# Fitting a minibinder to a META domain protein from Pedobacter chinensis

The chemical problem at this site is that greasy and charged groups sit side by side. Strands offer tyrosines and aliphatic side chains, while nearby loops mix hydrophobic residues with aspartates and an arginine. A binder has to cover the nonpolar surface without stranding polar groups that would otherwise be in water.

The target is a META domain-containing protein from Pedobacter chinensis, possibly just one domain of it: MTLSLLSCRKDKDDDKLNLYEGTWEMKSSVNGLNGVRTDYSSGNGNIIILSGSSYEIFSNHQPVTKGTFQIVQETSILTNAMKNRIIYDNSSDVRTFIEKKDNNLTLFIDAYDGPSTIYVKK

The starting minibinder, 93 residues long, is the current lead at the outset: QPELVVFVFSDGTRIEIDYNNDKIINETKDGKKVVFDPKTYGVSIKDLKFKLFFDKPFNQHRVIAKDKDGRAVLSFPGPESDMKKFLDKIEKQ

Computed backbone of the complex, before any changes:
């Protein structure tokens, strides 16, 4: 029965990297400049997979990119508030913020008319 | 000096940069117009610097407009050829 005591270690309370884990399929997107919303049917194959510190992106069922990501807090110009930023492969050129609410994951670029994409968990 | 720059992207979206009235108007093929008014955000279009960026995770080129402090004000994706033609037109005004 000593094995059950090992499962109670404090690691679970410190693991904030799991917040966004999952397989996420695109549900809708908004073009930042023209405001056009596009809605996507289930099974569309536009997917982001977040697992540990790794990501993989698919477009129309085809792999596009994979690599690593980090989550850091930065001040958003849209809200003037600290928000979670996702940084892919240590890149700093595009400021993308990430939010999760229920089974929805939102990625938005931090610009006044920035584009956004809503994913649903598979 | 030009008062208005008009560019039509390959998807039919039209952008107007109106330097005289200090605004950007984006119009879709179906006639929906979105107006960016930089006074709402404390910027002027004359101060914006438009640059090409590659959004590597999504394999996607973007134009990003930055204000005088280097912060992104506008960002929109598109084919690299559209983005380069748009930037070329901006620089030649």
């Amino acid at each position: 029965m000593t094995l059950s005591l090992l499962s109670c270690r404090k690691d679970k309370d410190d693991d904030k990297l799991n917040l966004y884990e999952g397989t996420w399929e695109m549900k809708s997107s908004v073009n930042g400049l023209n405001g056009v919303r596009t809605d996507y049917s289930s099974g569309n194959g536009n997917i982001i997979i977040l697992s540990g510190s790794s990501y993989e992106i698919f477009s129309n069922h085809q792999p596009v990119t994979k690599g690593t990501f980090q989550i850091v807090q930065e001040t958003s110009i849209l809200t003037n508030a600290m928000k979670n930023r996702i940084i892919y492969d240590n890149s700093s050129d595009v400021r993308t913020f990430i939010e999760k609410k229920d089974n929805n994951l939102t990625l938005f670029i931090d610009a006044y008319d920035g584009p956004s994409t809503i994913y649903v968990k598979k | 000096q030009p008062e208005l720059v008009v560019f039509v992207f390959s998807d039919g979206t039209r952008i107007e940069i109106d330097y005289n009235n200090d605004k950007i108007i984006n119009e879709t093929k179906d006639g929906k117009k979105v107006v960016f008014d930089p006074k709402t955000y404390g910027v002027s279009i004359k101060d914006l610097k438009f640059k090409l960026f590659f959004d590597k995770p999504f394999n996607q080129h973007r134009v990003i407009a930055k204000d005088k402090d280097g912060r992104a004000v506008l960002s929109f994706p598109g084919p690299e050829s559209d983005m380069k033609k748009f930037l070329d037109k901006i620089e030649k005004q």

Every structure and outcome here is a model's prediction, with no experimental test behind it. Edits always refer to the binder, and target residues are identified as such.

## The binder's sheet and the target's loops

Now, when it comes to V34R+F36I+R62Q+V73I, predicted binding stays about where it was. On strand 4, V34 rests against target N34, whereas arginine hydrogen-bonds to the backbone of target G32 and L33 and forms a salt bridge with target D113. Position 36 moves from target Y112 to D113, and Q62 only grazes target I109, which R62 leans on. I73 keeps the backbone pairing with target Y112. Gains and losses may cancel, and the edits are not kept.

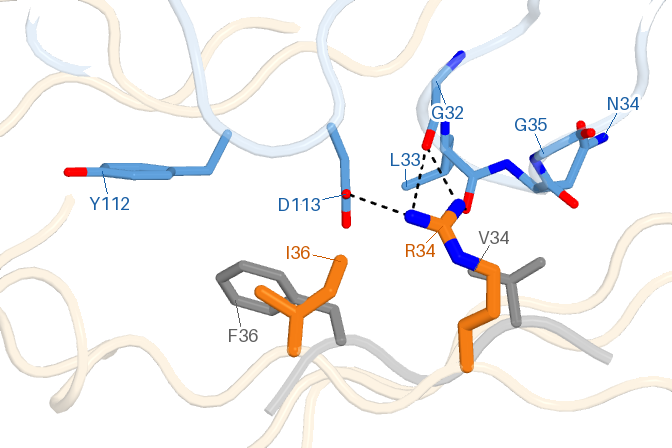
V34R and F36I near target G32, L33, N34, Y112 and D113, with old side chains gray, new ones orange and target residues blue. Only one of the repeated predictions is pictured each time, with dashes for its possible hydrogen bonds; the discussion ignores those that don't recur across predictions.

F36Y+F53R+P57Y+V73F leaves the binder a far weaker predicted binder. The originals span the interface: F36 and V73 meet target Y112, F53 meets target D93, and P57 sits against target Y55 and Y88. The variant cannot be placed with confidence, so crowding by the larger side chains is only a guess.

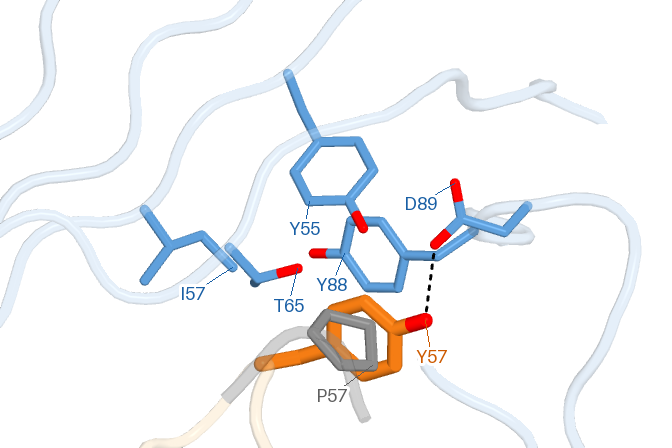
P57Y with target Y55, I57, T65 and Y88.

With S75A, the binder likely ranks alongside the current lead. Serine on strand 7 only brushes target I109, A111, D113 and P115, and alanine is similarly detached. The hydroxyl appears dispensable, but the current lead stays as it is.

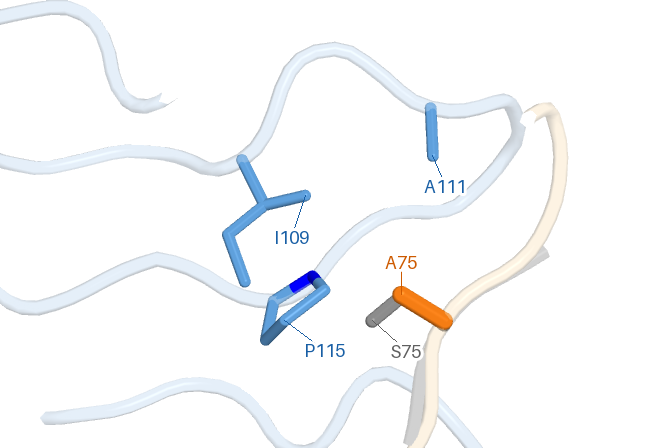
S75A beside target I109, A111 and P115.

Against the target, the F58S+I64L+A72R+S75T form is predicted to perform worse than the current lead. Serine gives up the contacts F58 makes with target I57 and Y88, and R72 brings a positive charge close to target R95. L64 remains marginal, while T75 gains contact with target I109 and P115. The lost ring and the charge repulsion are both plausible costs.

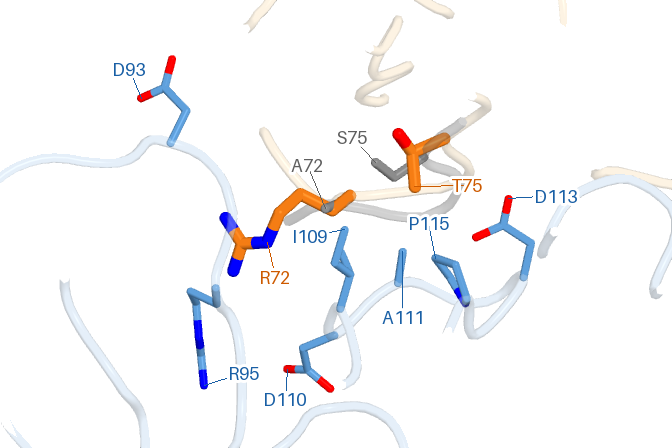
A72R and S75T near target R95, I109, A111, D113 and P115.

## Around binder positions 57 and 72

In the computation, F36K+F58Y+N59E+R62Y is predicted to weaken binding. Y58 keeps the phenylalanine's partners and adds a hydrogen bond to target Y88. E59 settles against target V64, and Y62 covers target I109 and P115. K36, however, leaves target Y112 for D113 and the G32 backbone. Losing that aromatic contact, or placing a carboxylate beside valine, may outweigh the additions.

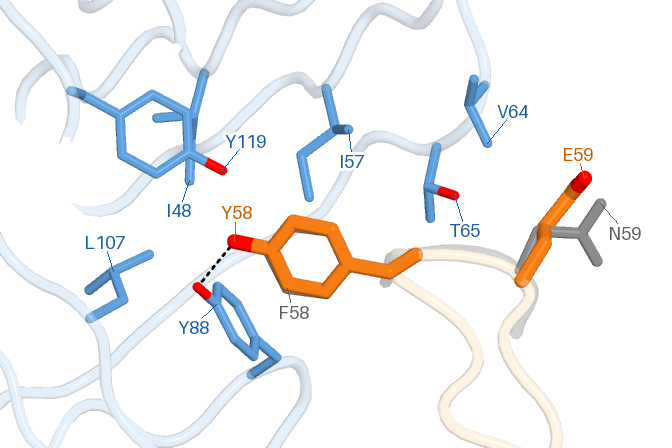
F58Y and N59E with target I57, V64, T65 and Y88.

As for P57Q, modelled binding is about unchanged. Proline in this loop lies against target Y55 and Y88 and makes a backbone hydrogen bond to target T65, while glutamine only skims its neighbors. The binder shifts: F58 trades target I57 and Y88 for P115, and binder K51 gains a salt bridge with target D93. The new arrangement may compensate, but the edit is not adopted.

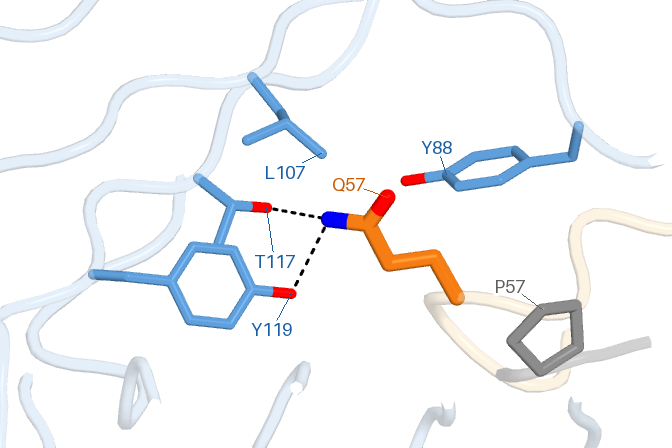
P57Q near target Y88, L107, T117 and Y119, with the old binder laid onto the new pose.

P57E+R62F+A72V+P79D makes for a weaker binder in the prediction. E57 hydrogen-bonds to target Y88, but binder F58 loses target I57 and Y88, and binder K56 loses its backbone bond to target T65. F62 moves from target I109 to P115, V72 reaches target V94, and position 79 stays out of contact. A carboxylate may suit this aromatic patch poorly, though no edit is isolated.

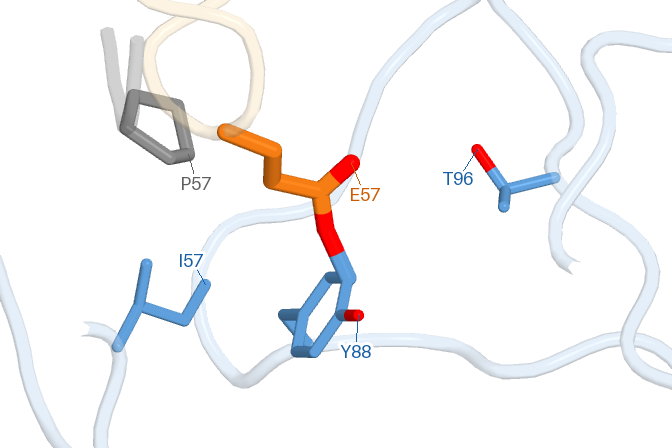
P57E with target I57, Y88 and T96, with the old binder laid onto the new pose.

With A72V alone, the binder likely ranks far above the current lead. Alanine in this loop hardly reaches target I77, D110, A111 or Y112. Valine fits against target D93, and binder P77 picks up target N31. Two extra methyl groups probably fill slack without adding charge beside target R95, a benefit the previous design's other edits apparently masked. This becomes the current lead.

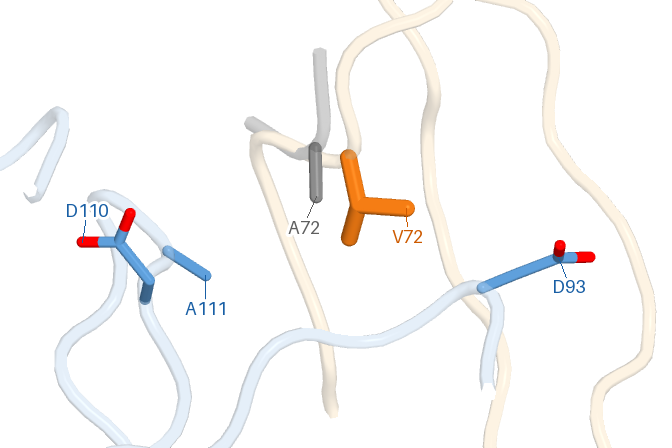
A72V beside target D93, D110 and A111.

Against the target, the F53L+P57N+R62V+R71F form is expected to perform far worse than the current lead. It replaces the side chains resting on target V94 (F53), Y55 and Y88 (P57), and I109 (R62), along with the peripheral R71. No reliable complex emerges. Disturbing several contacts at once may be too much, but no culprit can be identified.

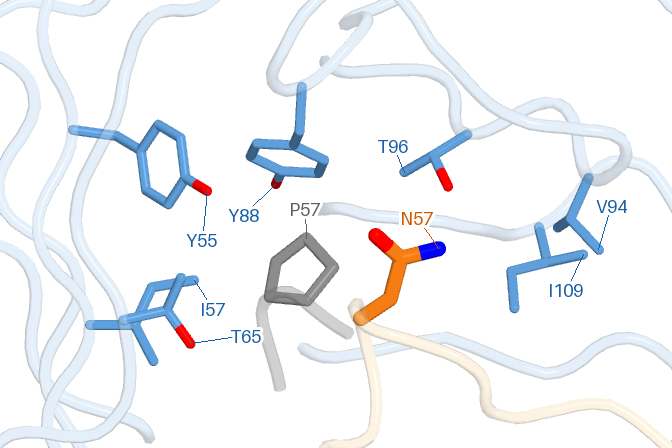
P57N among target Y55, I57, T65 and Y88, with the variant laid onto the earlier design's pose.

## The aromatic contacts and their neighbors

F36L+K56N+R62L+R71E is predicted to weaken binding sharply. The two leucines scarcely reach target Y112 and I109, which F36 and R62 contact. N56 preserves the backbone bond to target T65, and E71 gains a salt bridge with target R95. That ion pair does not rescue the design, perhaps because so much packing is lost.

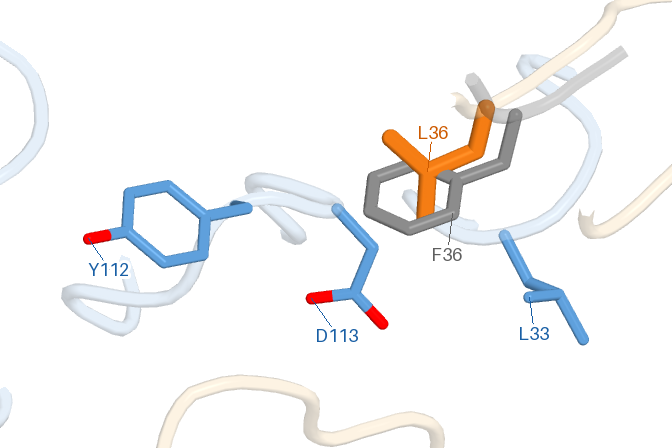
F36L near target L33, Y112 and D113.

When it comes to F58P, predicted binding gets much worse. Phenylalanine lies on target I57 and Y88, whereas proline only grazes target M26, T117 and Y119. Binder P57 also loses target Y55, K56 its bond to target T65, and distant F36 its contact with target Y112. Proline probably both removes a hydrophobic anchor and constrains the loop differently.

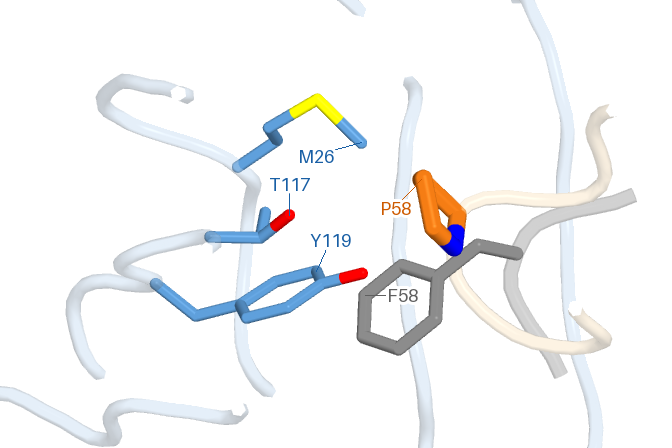
F58P near target M26, T117 and Y119, with the old binder laid onto the new pose.

V34F+Y41K+V43I+S75A leaves the binder a stronger predicted binder. Where V34 meets target N34, the phenyl ring spans target L33, Y112 and D113, and binder K32 takes over the N34 contact. K41 touches target Y112 as the tyrosine does, I43 has no lasting contact, and A75 retains a backbone hydrogen bond to target D113. Bridging two target loops with a ring is an attractive explanation, but V34F is never tested alone. All four edits join A72V in the current lead.

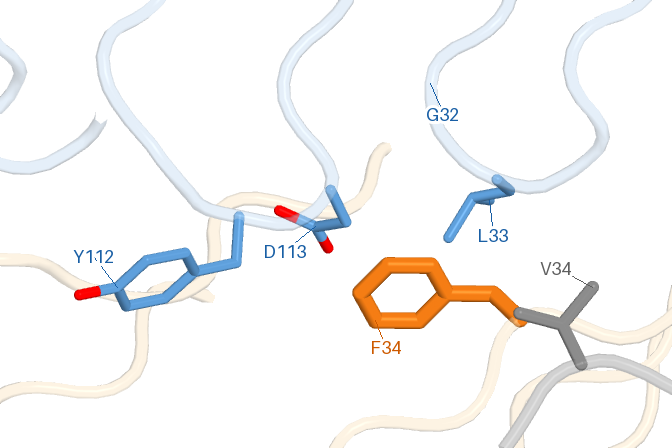
V34F with target G32, L33, Y112 and D113, with the old binder laid onto the new pose.

With N59M, the binder likely ranks below the current lead. Asparagine on strand 6 just brushes target V64, while methionine presses on target V64 and T65. Meanwhile, binder K56 loses its backbone bond to target T65, F34 loses target Y112, and T28 loses target N34. The longer side chain may nudge the binder out of position.

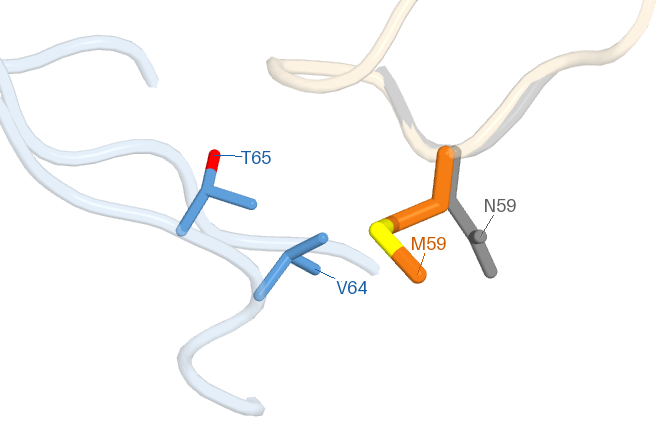
N59M beside target V64 and T65.

Against the target, the F58P form of the current lead is predicted to perform worse. The ring's contacts with target I48, I57 and Y88 give way to a glancing touch on target M26. Binder P57 picks up target I57, but F34 comes off target L33. Again, proline seems unable to stand in for the ring.

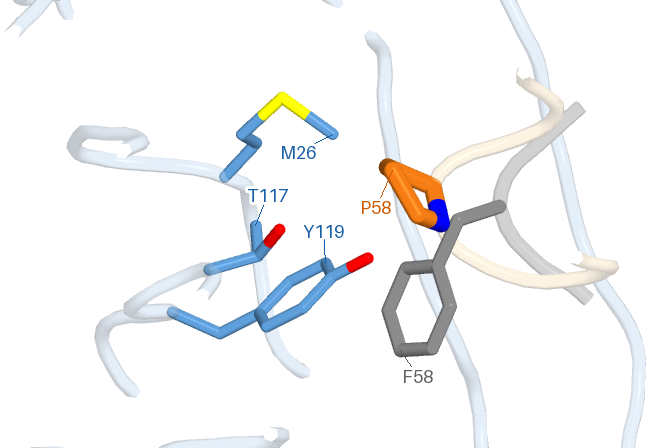
F58P with target M26, T117 and Y119, with the old binder laid onto the new pose.

## Across the binder's strands and loops

In the model, F53Y is predicted to weaken binding. Tyrosine on strand 5 keeps the phenylalanine's contact with target V94 and adds a hydrogen bond to target S92, while binder K56 stops leaning on target T65. The contacts do not readily explain the drop. The hydroxyl may lose more in leaving water than its new bond repays.

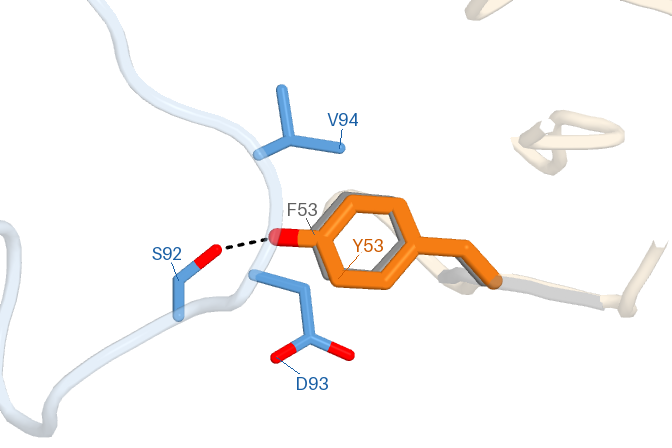
F53Y beside target S92, D93 and V94.

Turning to T28I+K41Y+P57Q+F58P, computed binding gets worse. The binder shifts, and Q57 takes over the old partners of F58, target I48, I57 and Y88, also hydrogen-bonding to target Y119. P58 moves to target M26, I28 adds target V36, and Y41 stays on target Y112. Binder F34, however, loses target L33 and Y112. Glutamine may be a poor substitute for a ring in this nonpolar patch.

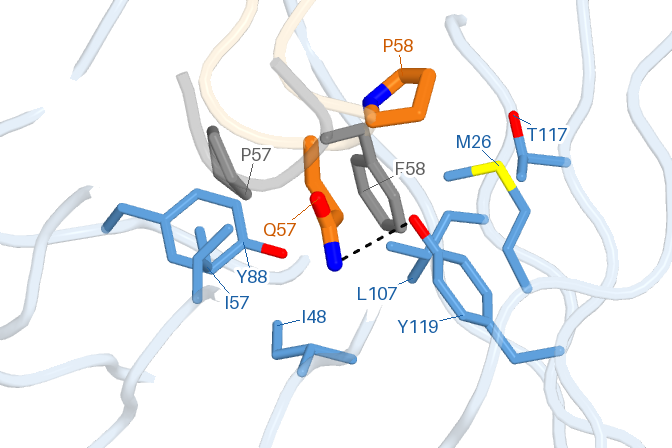
P57Q and F58P among target M26, I48, I57, Y88 and Y119, with the old binder laid onto the new pose.

N26D+F36M+K41R+V72A leaves the binder with weaker predicted binding. D26 stays on target L33 and adds a hydrogen bond to the target N34 backbone, and R41 keeps target Y112. But M36 trades target Y112 for D113, and A72 gives up valine's contact with target D93 and backbone bond to target R95. The binder shifts, taking F34 off target L33 and Y112. The result fits the earlier gain from valine, although the reversion is not isolated.

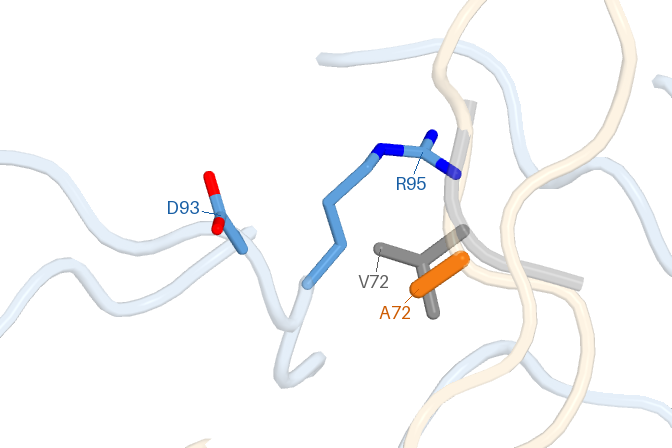
V72A near target D93 and R95.

## What this target wants

The best design overall carries V34F+Y41K+V43I+A72V+S75A and is predicted to bind far better than the start, with a confidently modelled interface.

Its sequence: QPELVVFVFSDGTRIEIDYNNDKIINETKDGKKFVFDPKTKGISIKDLKFKLFFDKPFNQHRVIAKDKDGRVVLAFPGPESDMKKFLDKIEKQ

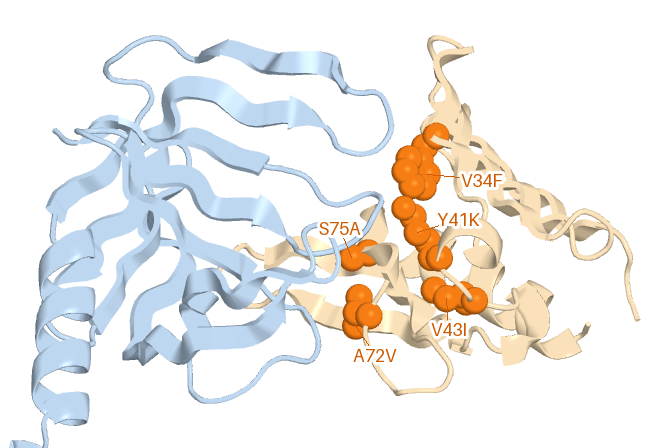
The final complex, with the target pale blue, the binder pale orange and side chains that differ from the start as orange spheres.

The predictions favor a compact, branched hydrophobic side chain at binder position 72, against target D93. Valine there is the only edit shown to help on its own. They also favor phenylalanine at 58, over target I48, I57 and Y88, and at 53, on target V94. Rings at 34 and 36 appear to suit target Y112, though that evidence comes from combined edits.

Backbone hydrogen bonds tie these patches together in the model: binder K56 and P57 to target T65, V73 to target Y112, and A75 and F76 to target D113. Binder K51 and K66 complement target D93, and R62 covers target I109. Position 75 accepts serine or alanine, and 57 tolerates glutamine on its own, with a shifted pose.

The predictions argue against proline at 58, tyrosine at 53, methionine at 59 and, less certainly, a positive charge at 72. They give little reason to chase an extra hydrogen bond or salt bridge at the expense of existing packing.